Engineer: A tyrosine juts from a helix at this site, between a greasy patch and a strand bearing acidic residues. The target is a Spirochaetota polymerase beta nucleotidyltransferase domain-containing protein: MDIDISRVREFLREKQARRRSRLEERLKQAQEDAGRIIEHFGRRYSPRRIYQWGSLVETRNFSEISDIDIGVEGLSGPEQYFAMLGDAMSMTRFPVDLLELDKLGAETADHIRRRGRLVYERPAAG

The starting binder is a nanobody, numbered sequentially rather than by an antibody scheme: QVQLQESGGGLVQAGGSLRVSCAASGRLNKNTFMAWFRQAPGKEREFLAAMSRYDQIWYGDSVRGRFTISRDYAKNSVDLQLDGLRPEDTAVYYCAAFTLLRRGGGVDLEEYWGQGTQVTVSS

A model of the two together, with the target as the first chain:
């Protein structure tokens, strides 16, 4: 059985290049969706802060199964949380993780704040 | 399909404590929230507490500091500890599960309810 190692390497490179291209397009789409969601949250709900975190921030970790990960602070109650989650789910086909940071354990919330990026902060009351 | 079973209700003297538990079975997803409500005769159903799969916790205003929601990993249940009970806390206590799902061009809320467990607080 004769195996052409250079042909095998070329096939694997081509397959990996196509996967990388599909992931880059998927990442771009997820980032665009996340941006629209964050803008919508700020405009409609005026939370105190919004963080983006996870593989849309640390993009070397992005994969075919990655979620849009958003943390928020300063909601008025669970009804607003559900409304925001519903809005986000309707604005993207990507899975959405929406976490209200002030409703989590302190260690978990602090981790998200440190690893995430602050992308919205409510203007100070005058 | 989600099935909910409450337990732990009963009769207790004023000032006493009870723990009500909710076991859930069936198909749960990351967007499923477990909640406790109660309904006294002649009153509307009242929100008490909710917990997400990520252990985010919400409490209703009327039970601040007296009731505690928690997850019991050994029993795989979501529990509500009822402390400092008063006759006004007499009600049927309901477990609920809420799941957001994409359907059609929108997002629907599916809700599942247990049968309720009676808590009666005597003076």
């Amino acid at each position: 059985m004769d195996i052409d190692i250079s042909r095998v390497r070329e096939f694997l490179r081509e397959k990996q290049a196509r996967r990388r291209s599909r992931l880059e397009e998927r990442l771009k789409q997820a980032q665009e969706d996340a941006g629209r969601i964050i803008e919508h949250f700020g405009r409609r709900y005026s939370p105190r802060r919004i963080y983006q975190w996870g593989s849309l921030v640390e993009t070397r970790n992005f994969s075919e199964i990655s979620d849009i990960d958003i943390g928020v602070e300063g909601l008025s109650g669970p009804e607003q949380y559900f409304a925001m989650l519903g809005d986000a789910m309707s604005m993207t086909r990507f899975p959405v993780d929406l976490l209200e940071l002030d409703k989590l354990g302190a260690e978990t919330a602090d981790h998200i704040r440190r690893r995430g990026r602050l992308v919205y902060e409510r203007p100070a009351a005058g | 399909q989600v099935q909910l079973q409450e337990s732990g209700g009963g009769l207790v003297q004023a000032g006493g404590s009870l723990r009500v538990s909710c076991a859930a079975s069936g198909r749960l997803n990351k967007n499923t929230f477990m909640a406790w409500f109660r309904q006294a005769p002649g009153k509307e159903r009242e929100f008490l507490a909710a917990m997400s799969r990520y252990d985010q916790i919400w409490y209703g205003d009327s039970v601040r500091g007296r009731f505690t929601i928690s997850r019991d990993y050994a029993k795989n249940s979501v529990d509500l500890q009822l402390d400092g009970l008063r006759p006004e806390d007499t009600a049927v206590y309901y477990c609920a599960a809420f799941t957001l799902l994409r359907r059609g061009g929108g997002v629907d809320l599916e809700e599942y309810w247990g049968q309720g467990t009676q808590v009666t607080v005597s003076s």

Analyst: That tyrosine is the target's Tyr81. Every structure and binding outcome here is computed, not measured.

Engineer: Estimate whether Y54M/I57Q/W58M improves, impairs or maintains binding.

Analyst: It likely impairs it severely. The binder's Tyr54 and Trp58 hydrogen-bond to target Asp97 and Glu100, and methionines are poor substitutes for such donors. No reliable pose emerges, so that explanation is an inference.

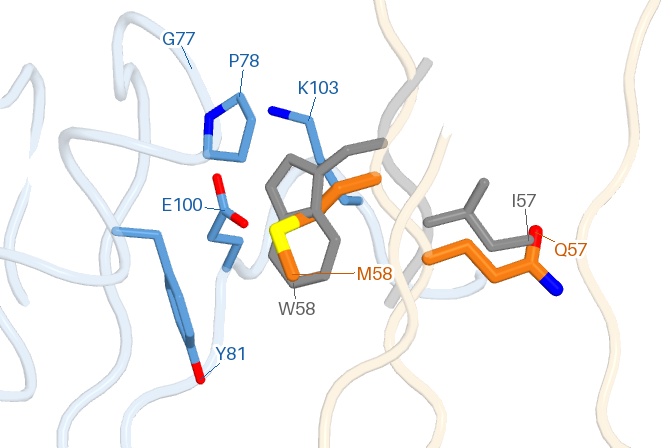
W58M and I57Q near target Pro78, Tyr81, Glu100 and Lys103, with old side chains gray, new ones orange and the target blue. Only one of the repeated predictions is pictured each time, with dashes for its possible hydrogen bonds; the description keeps to bonds found in a majority of the models.

Engineer: Would F33H/Y54K/D55T/L100I be worth keeping?

Analyst: No, predicted binding falls sharply, with no dependable pose. The binder's Phe33 and Leu100 cover the target's greasy helix around Leu85, which histidine may suit poorly, but any of these changes could contribute.

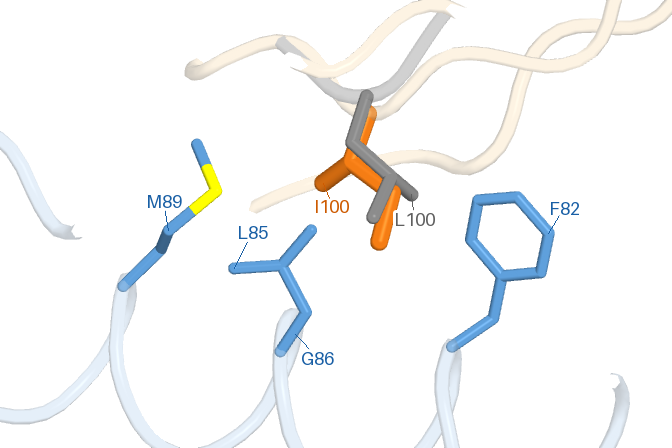
L100I near target Phe82, Leu85, Gly86 and Met89.

Engineer: Does Y54R do anything to binding?

Analyst: Yes, it strengthens predicted binding and becomes the best design so far. In CDR2, arginine turns tyrosine's hydrogen bond with target Asp97 into a salt bridge while still lying against target Leu99. The binder's Lys30 loses its own bridge to Asp97, and its Gln56 settles against target Tyr81. Pairing charge with a long nonpolar stem probably suits this spot.

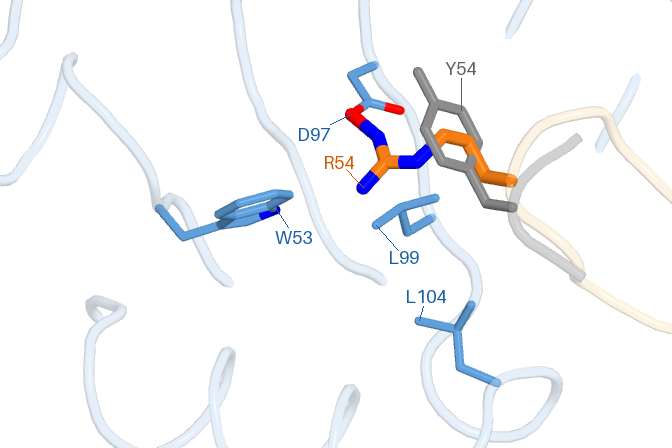
Y54R near target Asp97, Leu99 and Leu104.

Engineer: Building on that, what happens with F33V/Q56K/F98W?

Analyst: Binding likely plummets, and the model finds no convincing pose. The binder's Gln56 hydrogen-bonds to target Tyr81 and the Glu100 backbone. Lysine may not reproduce that, while valine offers the helix less surface than phenylalanine.

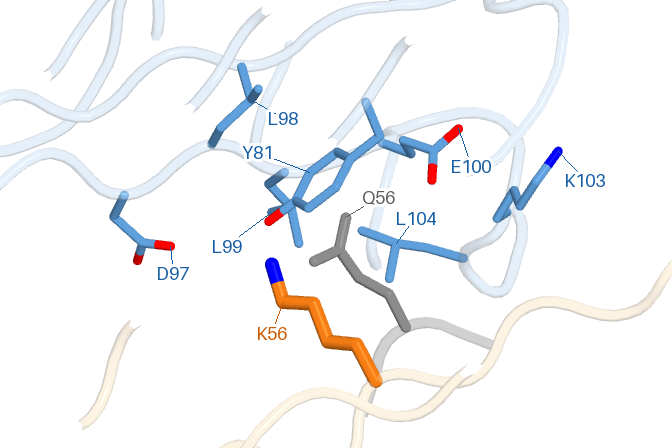
Q56K near target Tyr81, Leu99, Glu100 and Lys103.

Engineer: Is L100R/R102N/V107Y likely to help, hurt or change nothing?

Analyst: It likely hurts badly, leaving the pose uncertain. All three original CDR3 residues touch target Met89. Putting charge on that oily surface and shortening Arg102, which reaches the target backbone, are plausible costs.

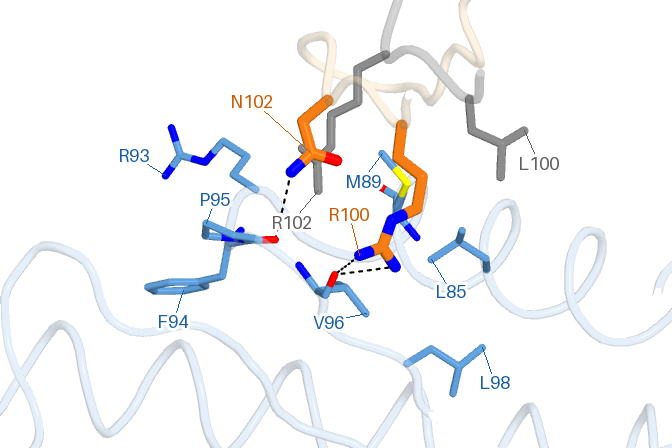
L100R and R102N near target Leu85, Met89, Arg93 and Phe94.

Engineer: Would F33L/I57T/F98Y/V107Q be worth adopting?

Analyst: No, predicted binding declines steeply and the pose shifts. The binder's Leu33 only grazes the helix, Thr57 loses the backbone hydrogen bond to target Lys103, and Gln107 keeps target Met89 but loses Ser90. No single change can be blamed.

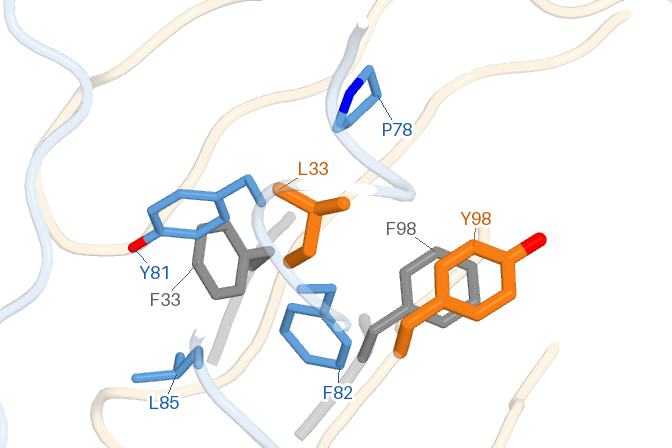
F33L and F98Y near target Pro78, Tyr81, Phe82 and Leu85.

Engineer: Does F33G/I57K/L100R/R102G affect binding?

Analyst: Yes, it is predicted to weaken it greatly, with no settled pose. The glycines remove side chains that touch target Phe82 and Met89, presumably stripping much of the hold on the helix.

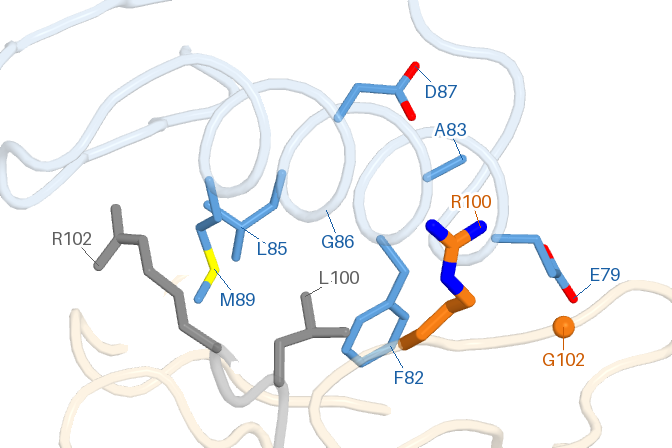
L100R and R102G, laid onto the earlier pose, near target Phe82, Leu85 and Met89.

Engineer: What happens in the W58V/L101Y/R102Y mutant?

Analyst: Binding likely drops a long way, and no trustworthy pose appears. The binder's Trp58 rests against target Pro78, Tyr81 and Lys103, a span valine probably cannot cover. Arg102's hydrogen bonds to the target backbone are also at risk.

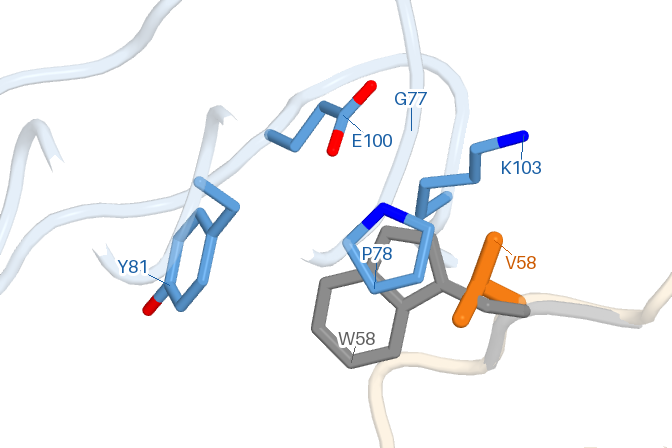
W58V, laid onto the earlier pose, near target Pro78, Tyr81 and Glu100.

Engineer: Estimate the effect of F33D/I57F/F98M/L100A.

Analyst: It likely impairs binding heavily; the placement is unresolved. Aspartate would bring charge to target Tyr81, Phe82 and Leu85, where the binder's Phe33 sits, and alanine would leave target Met89 less covered.

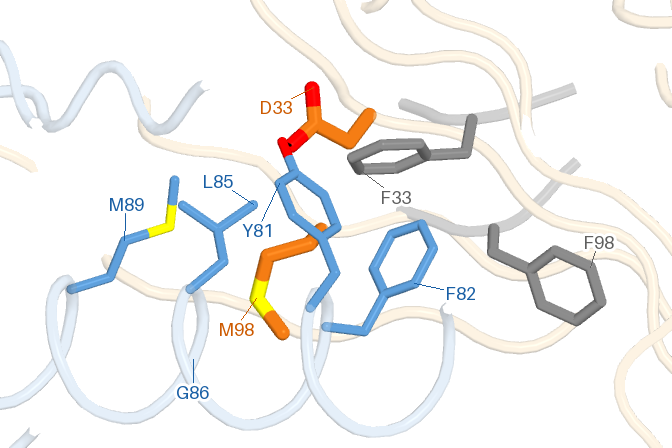
F33D and F98M near target Tyr81, Phe82 and Leu85.

Engineer: Is N31T/F33M/L100K/V107T one to keep?

Analyst: No, expected binding is far lower, without a credible pose. Lysine and threonine add polarity where the binder's Leu100 and Val107 meet target Met89, which may be part of the cost.

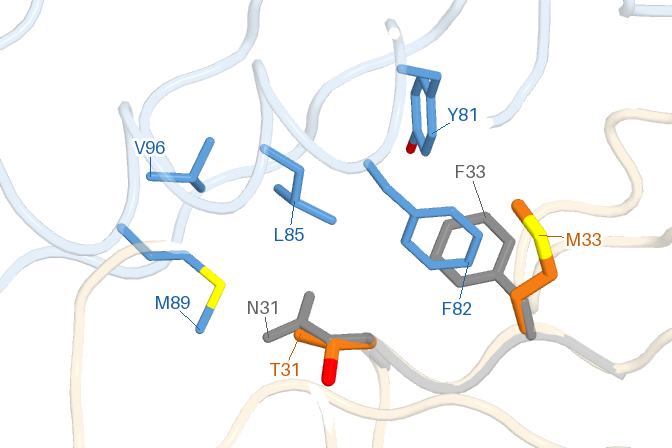
F33M and N31T, laid onto the earlier pose, near target Phe82, Leu85 and Met89.

Engineer: Does D55Q/W58D/L101M/R102Y make any difference?

Analyst: Yes, predicted binding is much weaker and the pose unclear. The binder's Asp55 and Leu101 only brush the target, so suspicion falls on losing Arg102 and Trp58. Aspartate could also repel target Glu100.

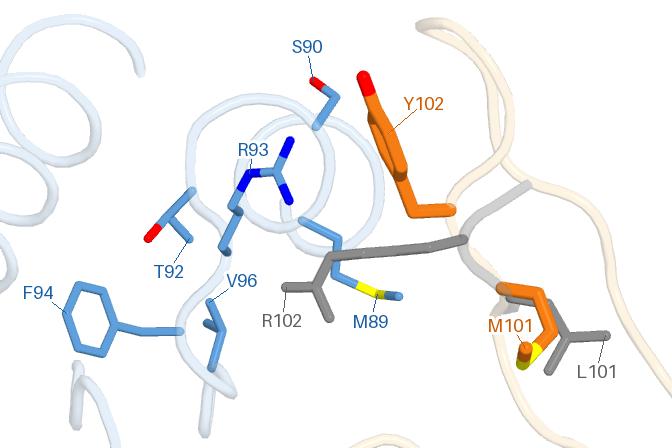
R102Y and L101M near target Met89, Thr92, Arg93 and Phe94.

Engineer: Where does binding go with I57Q/W58F/L100I?

Analyst: Likely far down. The binder's Ile100 keeps leucine's contacts, and Phe58 still meets target Pro78 and Tyr81. But Phe58 loses target Lys103 and the hydrogen bond to Glu100, while Gln57 loses the backbone bond to Lys103. A ring alone may not be enough here.

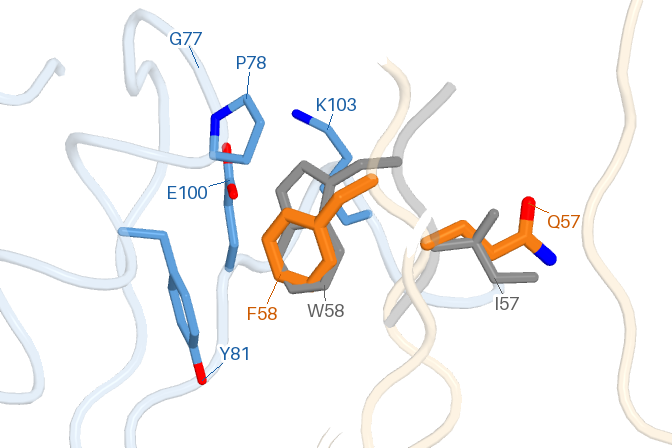
W58F and I57Q near target Pro78, Tyr81, Glu100 and Lys103.

Engineer: Does K30R/N31Y/R53S/G105L improve, impair or maintain binding?

Analyst: It likely improves it, giving a new best design so far. In CDR1, Asn31 hardly reaches the target, whereas Tyr31 lies on target Leu85 and Met89 and hydrogen-bonds to the Val96 backbone. The binder's Arg30 preserves the salt bridge with target Asp67, Ser53 makes no lasting contact, and Leu105 skims target Ser90. The tyrosine is the likeliest contributor, though it is not tested alone.

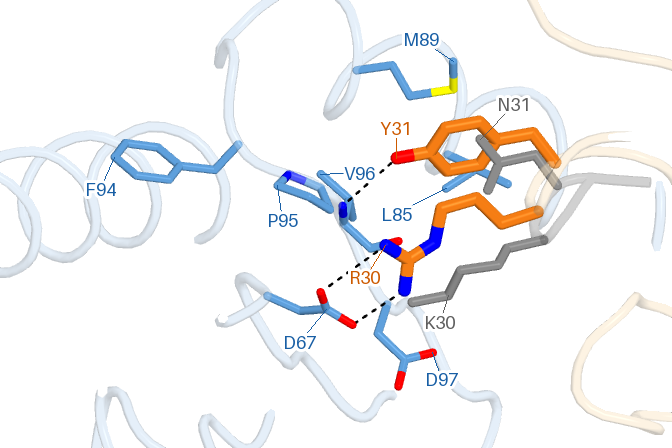
N31Y and K30R near target Asp67, Leu85, Met89 and Val96.

Engineer: Added to that, would F33L/L100F/R102K be worth keeping?

Analyst: Yes, predicted binding improves, and this is now the best design so far. The binder's Phe100 extends leucine's coverage of target Leu85 and Met89 to Phe82 and Gly86, where the absent side chain leaves room for a ring. Of Phe33's contacts, Leu33 retains only target Phe82. Lys102 keeps hydrogen bonds to the target backbone at Met89 and Thr92 but loses Phe94 and Arg93. Elsewhere, the binder's Arg30 gains a bond to the target's Val96 backbone. The larger ring may outweigh the losses, but the changes share the credit.

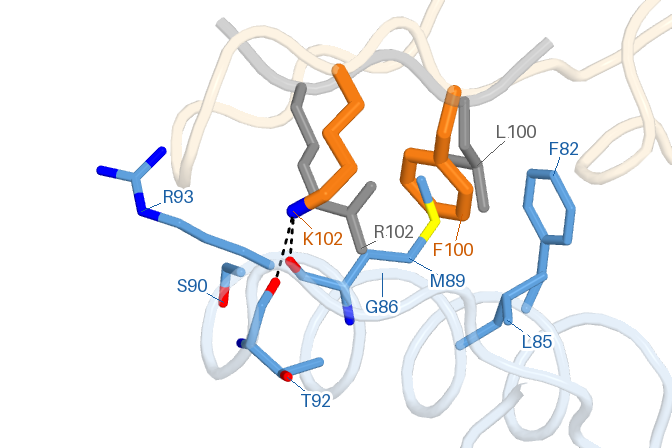
R102K and L100F near target Phe82, Gly86, Met89 and Thr92.

Engineer: Does W58I/T99V/F100M/V107S alter binding?

Analyst: Yes, it weakens it drastically in the prediction, with no firm pose. It removes the binder's rings beside target Tyr81 and Gly86 and shrinks its contact residue at target Met89 and Ser90, probably sacrificing too much nonpolar surface.

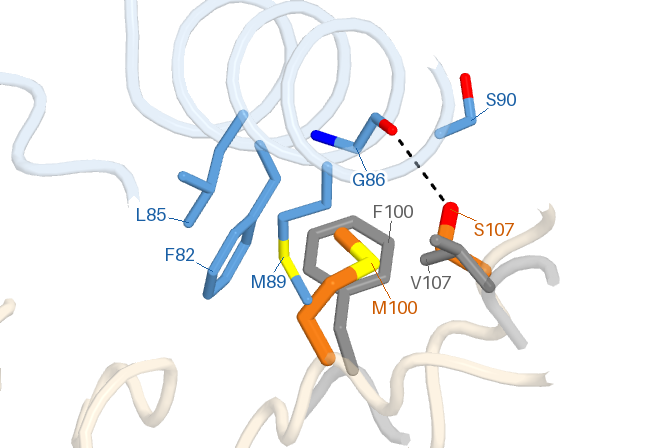
F100M and V107S near target Phe82, Gly86, Met89 and Ser90.

Engineer: What happens with N29S/L33F/F98L/G106D?

Analyst: Binding likely stays put, so the changes are not carried forward. The binder's Phe33 regains target Tyr81 and Leu85, Leu98 still meets target Phe82, and Ser29 and Asp106 make no stable contact. Losses elsewhere, including Arg30's bond to the target's Val96 backbone, may offset the gains.

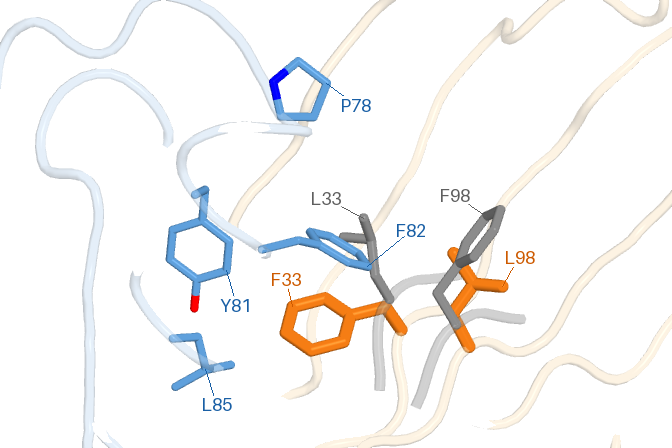
L33F and F98L near target Tyr81, Phe82 and Leu85.

Engineer: Estimate how W58R affects binding.

Analyst: It likely impairs it severely, and this change acts alone. Arginine could pair with target Glu100, yet no reliable pose forms. Tryptophan's broad ring against target Gly77, Pro78, Tyr81 and Lys103, combined with its hydrogen bond, seems hard to replace.

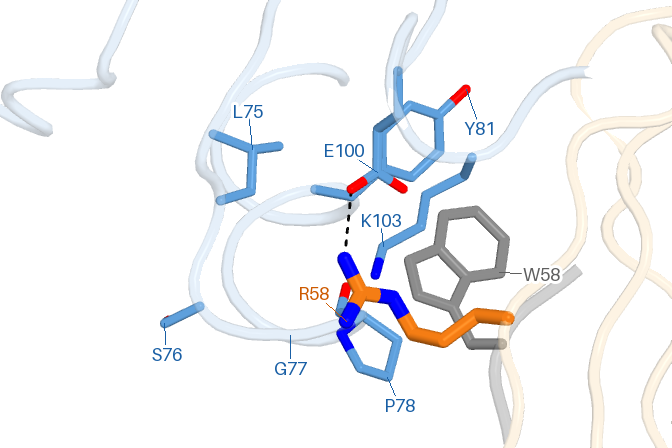
W58R near target Gly77, Pro78, Tyr81, Glu100 and Lys103.

Engineer: Which design is best overall?

Analyst: The one carrying K30R/N31Y/F33L/R53S/Y54R/L100F/R102K/G105L, with a confidently modelled interface and far better predicted binding than the start: QVQLQESGGGLVQAGGSLRVSCAASGRLNRYTLMAWFRQAPGKEREFLAAMSSRDQIWYGDSVRGRFTISRDYAKNSVDLQLDGLRPEDTAVYYCAAFTFLKRGLGVDLEEYWGQGTQVTVSS

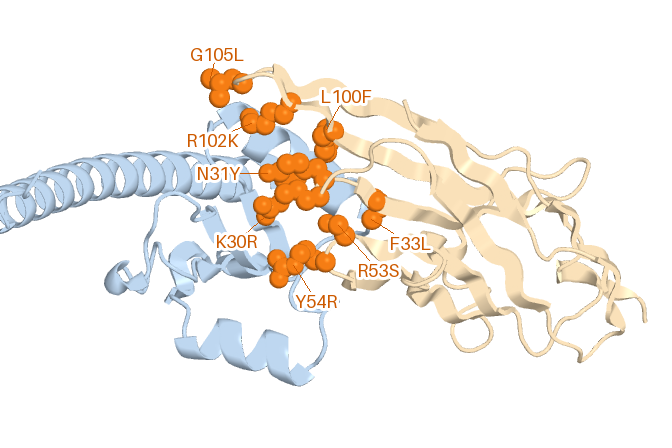
The final complex, with the target pale blue, the binder pale orange and changed side chains as orange spheres.

Engineer: What does this target want from a binder?

Analyst: The predictions favor Trp58 beside the target's Tyr81 and Glu100, and Arg54 against its Asp97 and Leu99. Those rest on single changes; the remainder is less certain.

Over the target's helix from Phe82 to Met89, they favor aromatic Tyr31 and Phe100, nonpolar Val107, and leucine or phenylalanine at binder position 33. Around that patch, they favor a basic residue at 30 for target Asp67, Gln56 for target Tyr81, and lysine or arginine at 102 for the target backbone at the helix's end.

They argue against replacing Trp58, putting charge at binder positions 33 or 100, or cutting down the side chains that cover the helix.